# Shaping a nanobody against a Burkholderiaceae protein

The surface this nanobody covers is a patch of strands, bordered by loops and a stretch of helix, where aromatic side chains sit among several arginines. It belongs to a carboxypeptidase regulatory-like domain-containing protein from Burkholderiaceae, and the sequence used may be just one domain of that protein.

Target sequence: MRLKTVRYSTATALVATLVLTVSGHAFAQSPGLPPVETQGDISFVSGGIGHDEAEALRHDESQWPLSMGFFGPTADYLADVHVRIADSKGNEVMHADSRGPYMLVKLPPGSYTVYARYRTDEQHRAVNVAGNGHERVSFRFNVQ

Starting nanobody: EVQLVESGGGLVQAGGSLRLSCVASGITLKNNFLAWYRQPPGNERDWVATILDDKTDYADSVKGRFTVSRDNAKNTLYLQMNSLEPEDTATYYCWDATYFIWGQGTLVTVSS

Computed backbone of the complex, before any changes:
Amino acid sequence: MRLKTVRYSTATALVATLVLTVSGHAFAQSPGLPPVETQGDISFVSGGIGHDEAEALRHDESQWPLSMGFFGPTADYLADVHVRIADSKGNEVMHADSRGPYMLVKLPPGSYTVYARYRTDEQHRAVNVAGNGHERVSFRFNVQ
Amino acid sequence: EVQLVESGGGLVQAGGSLRLSCVASGITLKNNFLAWYRQPPGNERDWVATILDDKTDYADSVKGRFTVSRDNAKNTLYLQMNSLEPEDTATYYCWDATYFIWGQGTLVTVSS
Repeated sequence: MRLKTVRYSTATALVATLVLTVSGHAFAQSPGLPPVETQGDISFVSGGIGHDEAEALRHDESQWPLSMGFFGPTADYLADVHVRIADSKGNEVMHADSRGPYMLVKLPPGSYTVYARYRTDEQHRAVNVAGNGHERVSFRFNVQ
Repeated sequence: EVQLVESGGGLVQAGGSLRLSCVASGITLKNNFLAWYRQPPGNERDWVATILDDKTDYADSVKGRFTVSRDNAKNTLYLQMNSLEPEDTATYYCWDATYFIWGQGTLVTVSS
């Protein structure tokens, strides 16, 4: 059975308007940002295929504690990077495949290890997420 | 406002040297994947060099003649170009792949 209904009631429009008014002051997002995904308490977004999506990610970067870039040897763009993040105790807090050269991650302050694999090339980086700062990390992969 | 601004281009005789600078404002270049590209007249943009942390890579056509470096205290990327040839004539662009931003370019003309 399909629940697809394209009708919008006047009450639905009023609720949407009220939600936008109340919540819009704290969390502005650029138009064209890829969908934000969640795993437990971790939010992330990945993309940057195409100019508008890359601009949106660049514009929003400073609002995210961790931003990552995935590149080949000429600073060319890669996708399908397998990312895993572990906390200071070694517990995995997130894993996802990148959907383009960029991934932005919202995670609590602390020390983490990021593992990133492109094909057979696996690397890791220690990152330290400060309370109100942001960290940028770039990965260069061999693309053989 | 985030900007990359190249400078140091100009006219130079073959065999000469030139140092290009790319000054960043509004972002920090540390930990970013940075590159120099160039566009010869009437041609597409070609890769010249990359730098990430201490690792550098060069196009075969410039190896041994060009050196890319970064000064984090000055937030500046450099390209030292030695033994210049007429084929090095191009507009040179600074590229920050991590932040997804190009500079406006600086023209280098190498005369014979």

Residues are numbered sequentially along each chain, not by an antibody scheme. Every structure and outcome here is a computed prediction, with no experiment behind it. Each variant adds one mutation to the running best and is compared with it.

## What does L52I do in CDR2?

Predicted affinity falls sharply. The binder's L52 rests against target S138 and R140, whereas the isoleucine variant cannot be placed reliably on the target. Moving the branch closer to the backbone may spoil the fit, so leucine stays.

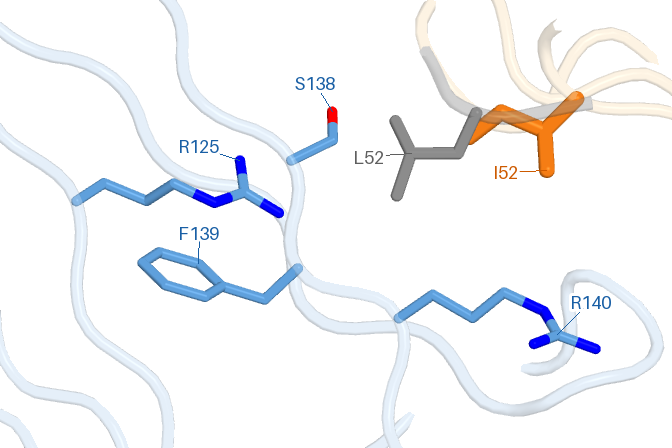
L52I near S138, F139 and R140, with the old side chain gray, the new one orange and target residues blue. Dashes in these pictures mark polar contacts in a single prediction; only those that persist from model to model count as bonds in the text.

## How does N32E fare in CDR1?

The modelled interface deteriorates. The binder's N32 hydrogen-bonds to target R136. Glutamate might seem a natural partner for arginine, but no dependable binding arrangement emerges, perhaps because it is too long for this spot.

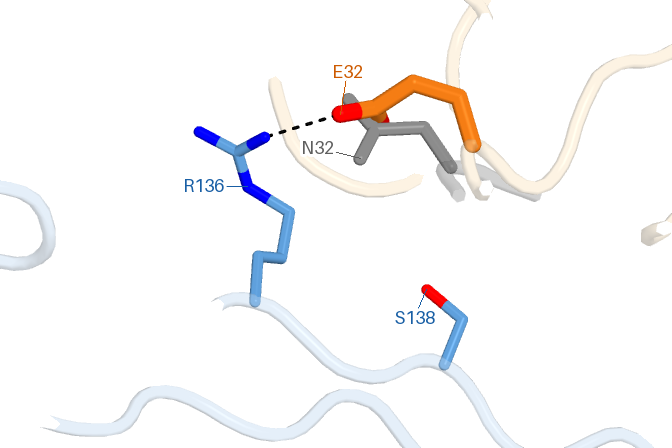
N32E beside target R136 and S138.

## What follows from D53N in CDR2?

This mutation is predicted to destabilize the complex. The binder's D53 has no consistent partner on the target in the starting design, and the variant's placement is uncertain, so the contacts offer no explanation. The starting design remains the running best.

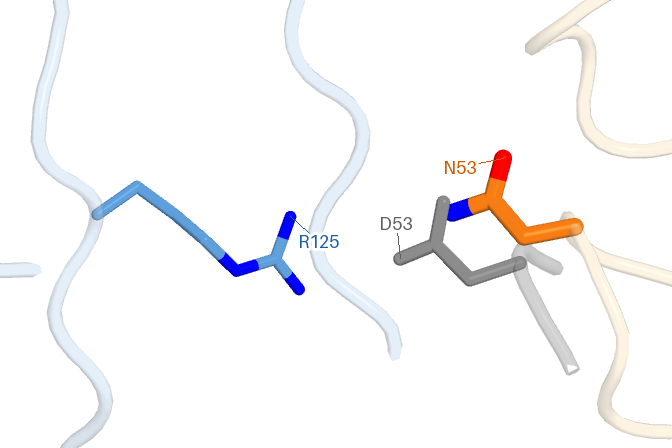
D53N with target R125.

## How does the complex respond to F33V in CDR1?

Predicted affinity rises substantially. The binder's F33 lies against target F71, A75 and R140; valine keeps F71 and A75 but no longer reaches the arginine.

CDR3 shifts too. The backbone hydrogen bond from binder A97 moves from target Y102 to Y77, the backbone of binder T98 takes up Y102, and binder Y99 gains a hydrogen bond to target E61. Binder T28 and T50 lose contacts with target R136 and T74, respectively. The smaller side chain plausibly lets the loops settle more comfortably, and F33V becomes the running best.

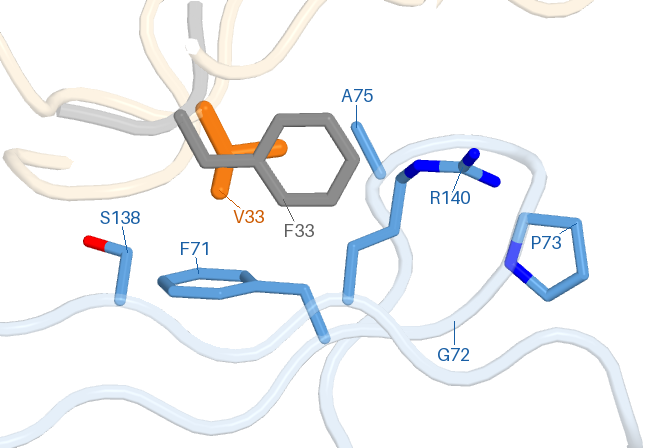
F33V among target F71, A75 and R140.

## What happens with D53G in CDR2?

The modelled interface deteriorates badly. With V33 in place, the binder's D53 forms a salt bridge to target R125, which glycine cannot make. The CDR3 hydrogen bonds gained with F33V also disappear, replaced largely by the starting pattern. Both mutations at 53 remove a negative charge, suggesting that it helps near this basic surface even when no steady bridge forms.

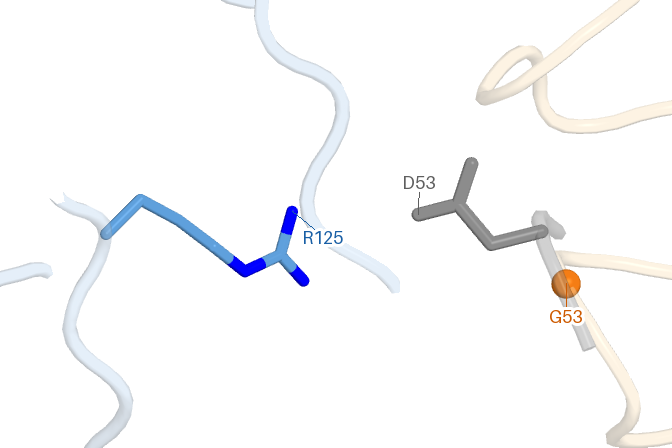
D53G with target R125.

## What is the effect of Y99W in CDR3?

Predicted affinity drops steeply. The binder's Y99 lies against target R58, E61 and R136, hydrogen-bonding to the last two and, through its backbone, to R58. Tryptophan still touches the arginines but loses E61 and all of those hydrogen bonds. The tyrosine hydroxyl probably matters more here than a larger ring.

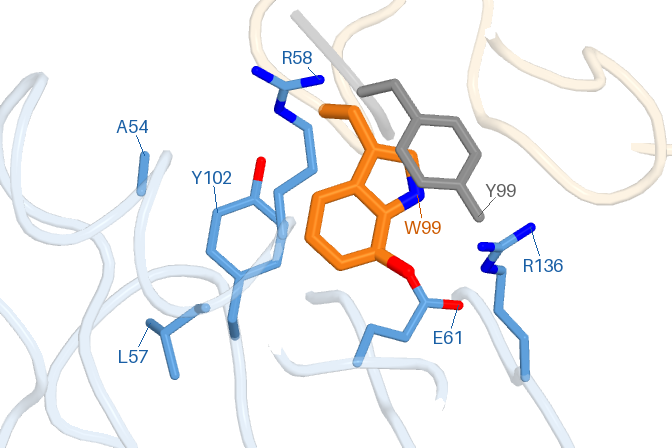
Y99W among target R58, E61 and R136.

## And F100Y, next along CDR3?

The modelled interface is about as good as before. The binder's F100 contacts target R58 and Y77, while tyrosine keeps only Y77. The added hydroxyl appears to be tolerated without contributing, and phenylalanine is retained.

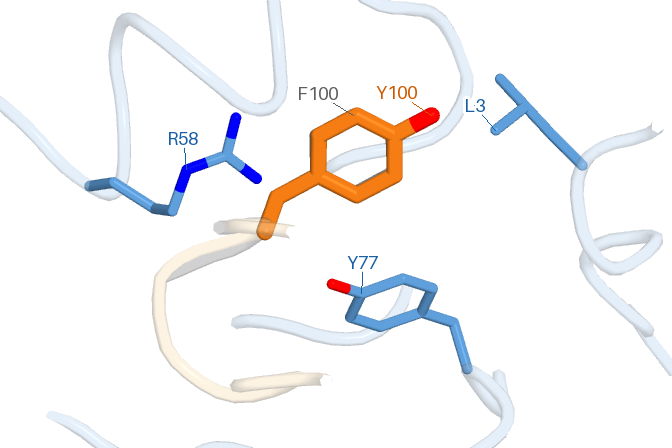
F100Y near target R58 and Y77.

## What does A97E do in CDR3?

It is predicted to destabilize the complex severely. The binder's A97 nestles against target F71 and A75, with its backbone bonded to Y77. The glutamate variant has no trustworthy docked position, possibly because a long, charged side chain cannot fit this snug, nonpolar spot.

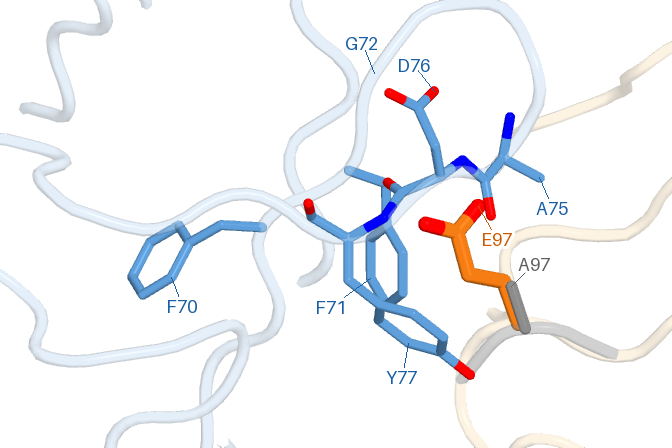
A97E, laid onto the earlier design's pose, near target F71, A75 and Y77.

## How does V33L fare in CDR1?

Predicted affinity falls a long way. Leucine keeps valine's contacts with target F71 and A75 but also reaches R140, as phenylalanine did. CDR3 again gives up the hydrogen bonds that came with valine and returns largely to its starting pattern. Extra bulk at 33 seems to disturb the neighboring loop.

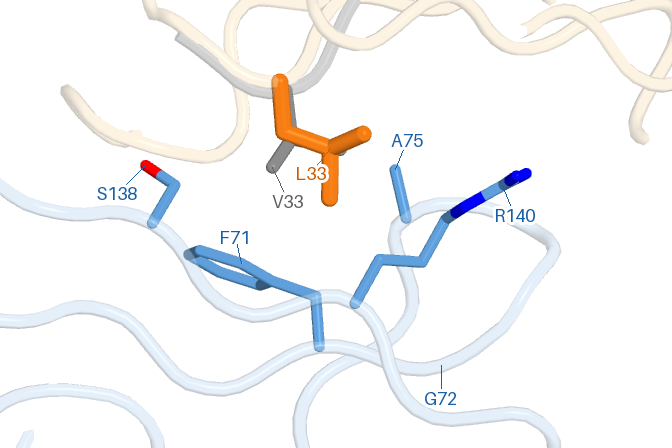
V33L among target F71, A75 and R140.

## What comes of T28K in CDR1?

Predicted affinity is essentially unchanged. Neither threonine nor lysine at binder position 28 holds a lasting contact with the target in this background, which fits the neutral result. The mutation is not carried forward.

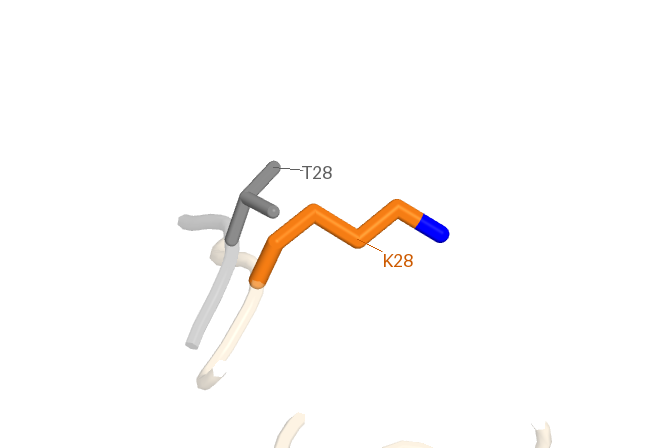
T28K, with no target residue close enough to be drawn.

## What happens with A97D in CDR3?

The modelled interface deteriorates drastically. Alanine's fit against target F71 and A75 gives way to a complex that cannot be modelled with confidence. Aspartate is shorter than glutamate, but it still brings extra bulk and a charge to a nonpolar site.

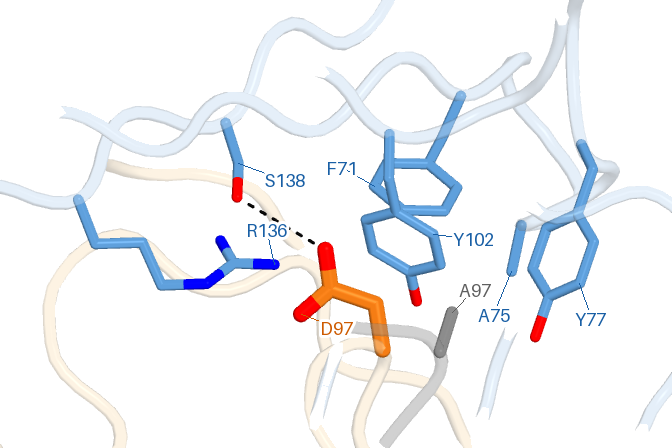
A97D near target F71, A75 and Y77.

## What is the effect of V33I in CDR1?

Predicted affinity falls, though less than with leucine. Isoleucine is only one carbon larger than valine, yet it touches target R140 as well as F71 and A75. Every larger residue tried at 33 reaches R140 and does worse than valine, which points to a size limit.

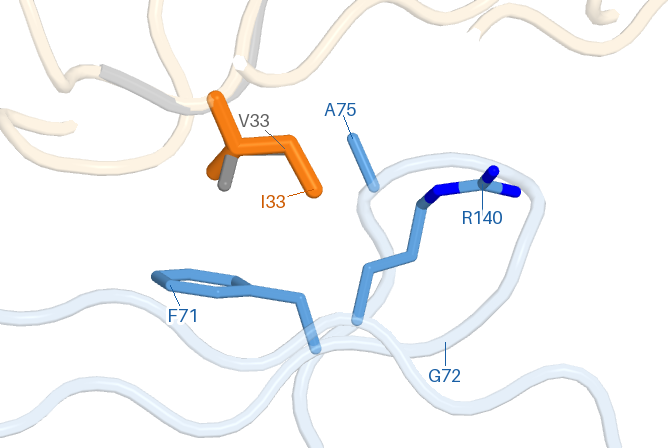
V33I near target F71, A75 and R140, with the old binder laid onto the new pose.

## How does the complex respond to A97V in CDR3?

The mutation is predicted to be strongly destabilizing. Valine is uncharged and might suit target F71 and A75 chemically, but this variant also lacks a reliable placement. Charge alone therefore cannot explain the results at 97; too little room would account for all three replacements.

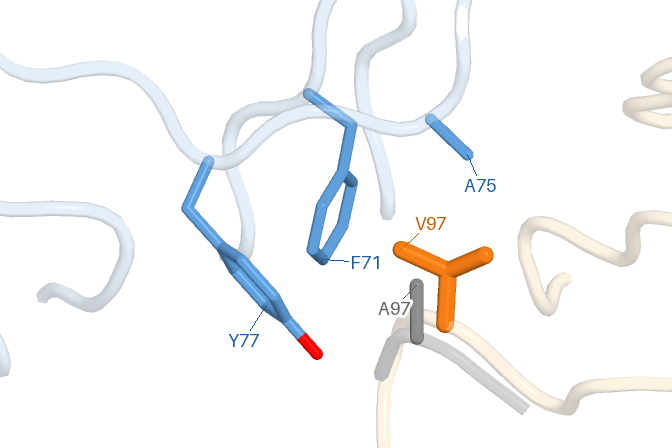
A97V near target F71, A75 and Y77.

## What follows from F100L in CDR3?

The modelled interface deteriorates markedly. Leucine keeps target Y77 and trades R58 for A54 and Y102. Binder W95 gains a hydrogen bond to the backbone of target A75, but binder Y99 loses its bond to target E61. Since tyrosine also gives up R58 at no evident cost, the aromatic ring is more likely what counts.

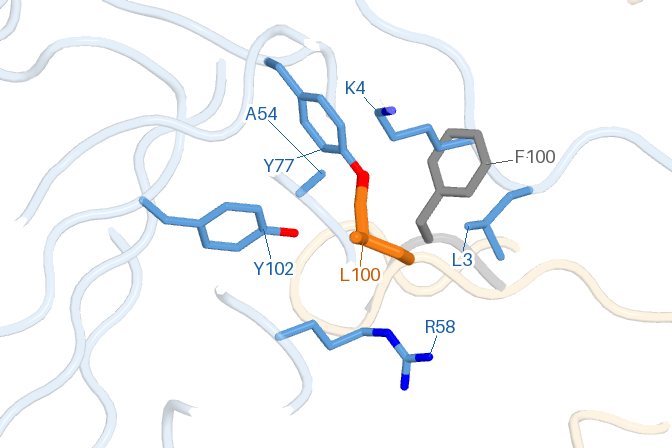
F100L among target A54, R58, Y77 and Y102.

## What does N31F do in CDR1?

Predicted affinity falls sharply. The backbone at binder position 31 hydrogen-bonds to target S138 with either side chain, and the ring finds no partner of its own. CDR3 picks up contacts with target H51, A75 and Y102, while binder Y99 loses its hydrogen bond to target E61. The damage may be indirect, as the local contacts do not explain it.

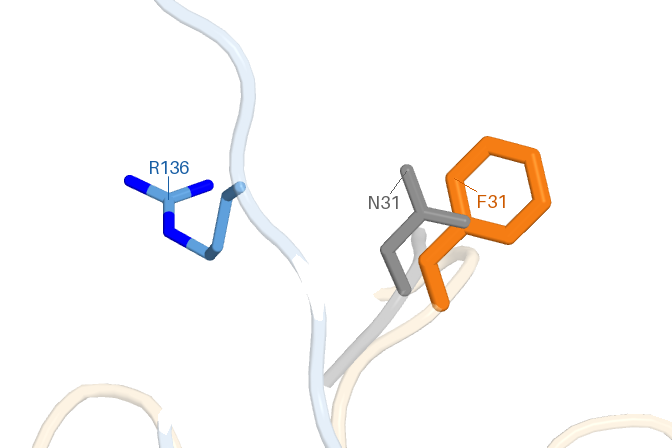
N31F beside target R136.

## How does K55D fare in CDR2?

The modelled interface improves. The binder's K55 only grazes target R140, bringing like charges together, whereas aspartate forms a salt bridge with it. Turning repulsion into attraction is the likely reason for the gain, and F33V/K55D becomes the running best.

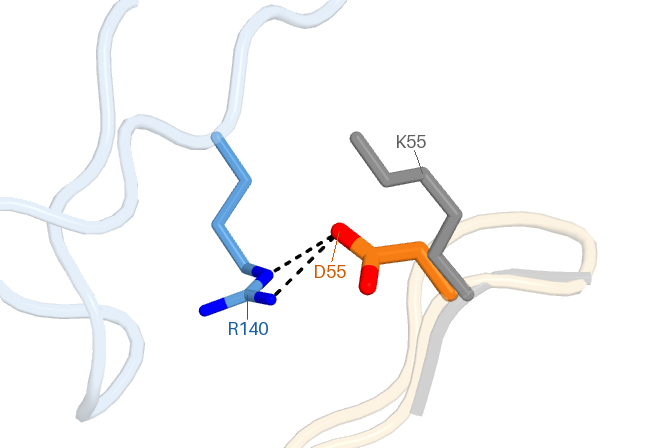
K55D beside target R140.

## What comes of T98F in CDR3?

It is predicted to stabilize the complex. The binder's T98 leans on target R136 and bonds to Y102 through its backbone. Phenylalanine preserves both contacts and spreads across target E61, G69, F71 and Y102, apparently filling space that threonine leaves empty.

Binder T28 and N31 also gain hydrogen bonds to target R136, and binder L52 reaches target F139, while binder T50 slips away from target A75. T98F is kept.

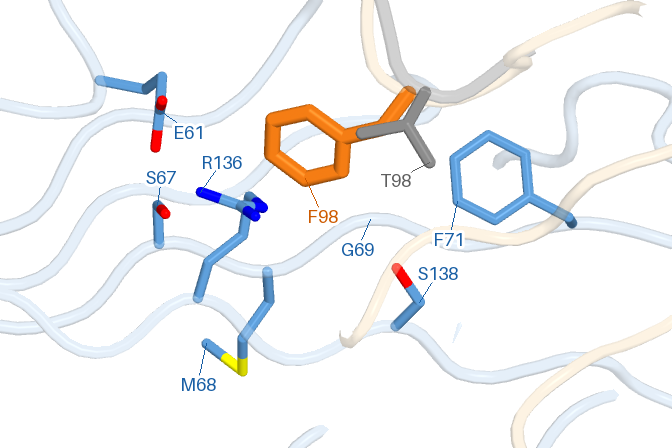
T98F among target E61, G69, F71 and R136.

## The resulting design

The overall best is F33V/K55D/T98F. Its interface is modelled with confidence, and its predicted affinity is far above that of the start.

Final nanobody: EVQLVESGGGLVQAGGSLRLSCVASGITLKNNVLAWYRQPPGNERDWVATILDDDTDYADSVKGRFTVSRDNAKNTLYLQMNSLEPEDTATYYCWDAFYFIWGQGTLVTVSS

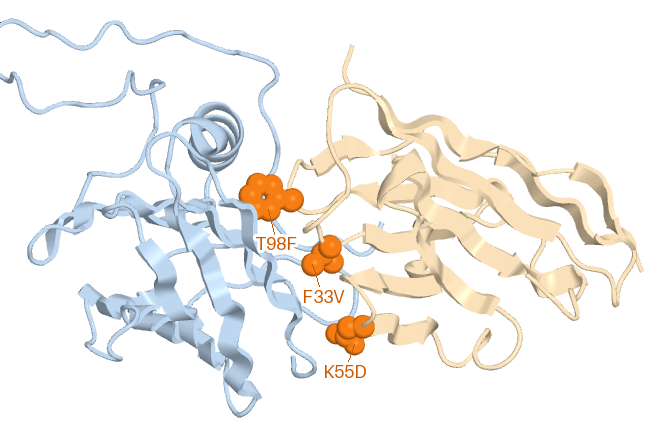
The final complex, with the target pale blue, the binder pale orange and side chains that differ from the start as orange spheres.

## What this target wants from a binder

The predictions favor small nonpolar residues against target F71 and A75: valine at binder position 33 and alanine at 97. Next to them, position 98 has room for phenylalanine. Tyrosine at 99 suits target E61 and R136, and position 100 prefers an aromatic ring against target Y77.

In CDR2, the models favor aspartates at 53, near target R125, and at 55, which joins binder D57 in pairing with target R140. Leucine is preferred at 52, as is asparagine at 31 and 32 near target R136. Binder Y37, W47, T50 and W95 also contact the target's loop from P73 to Y77, though none was varied.

The changes predicted to hurt are extra bulk at 33 or 97, isoleucine at 52, tryptophan at 99 and losing the ring at 100 or the charge at 53. Nearby arginines do not make acids welcome everywhere: the models disfavor them at 32 and 97.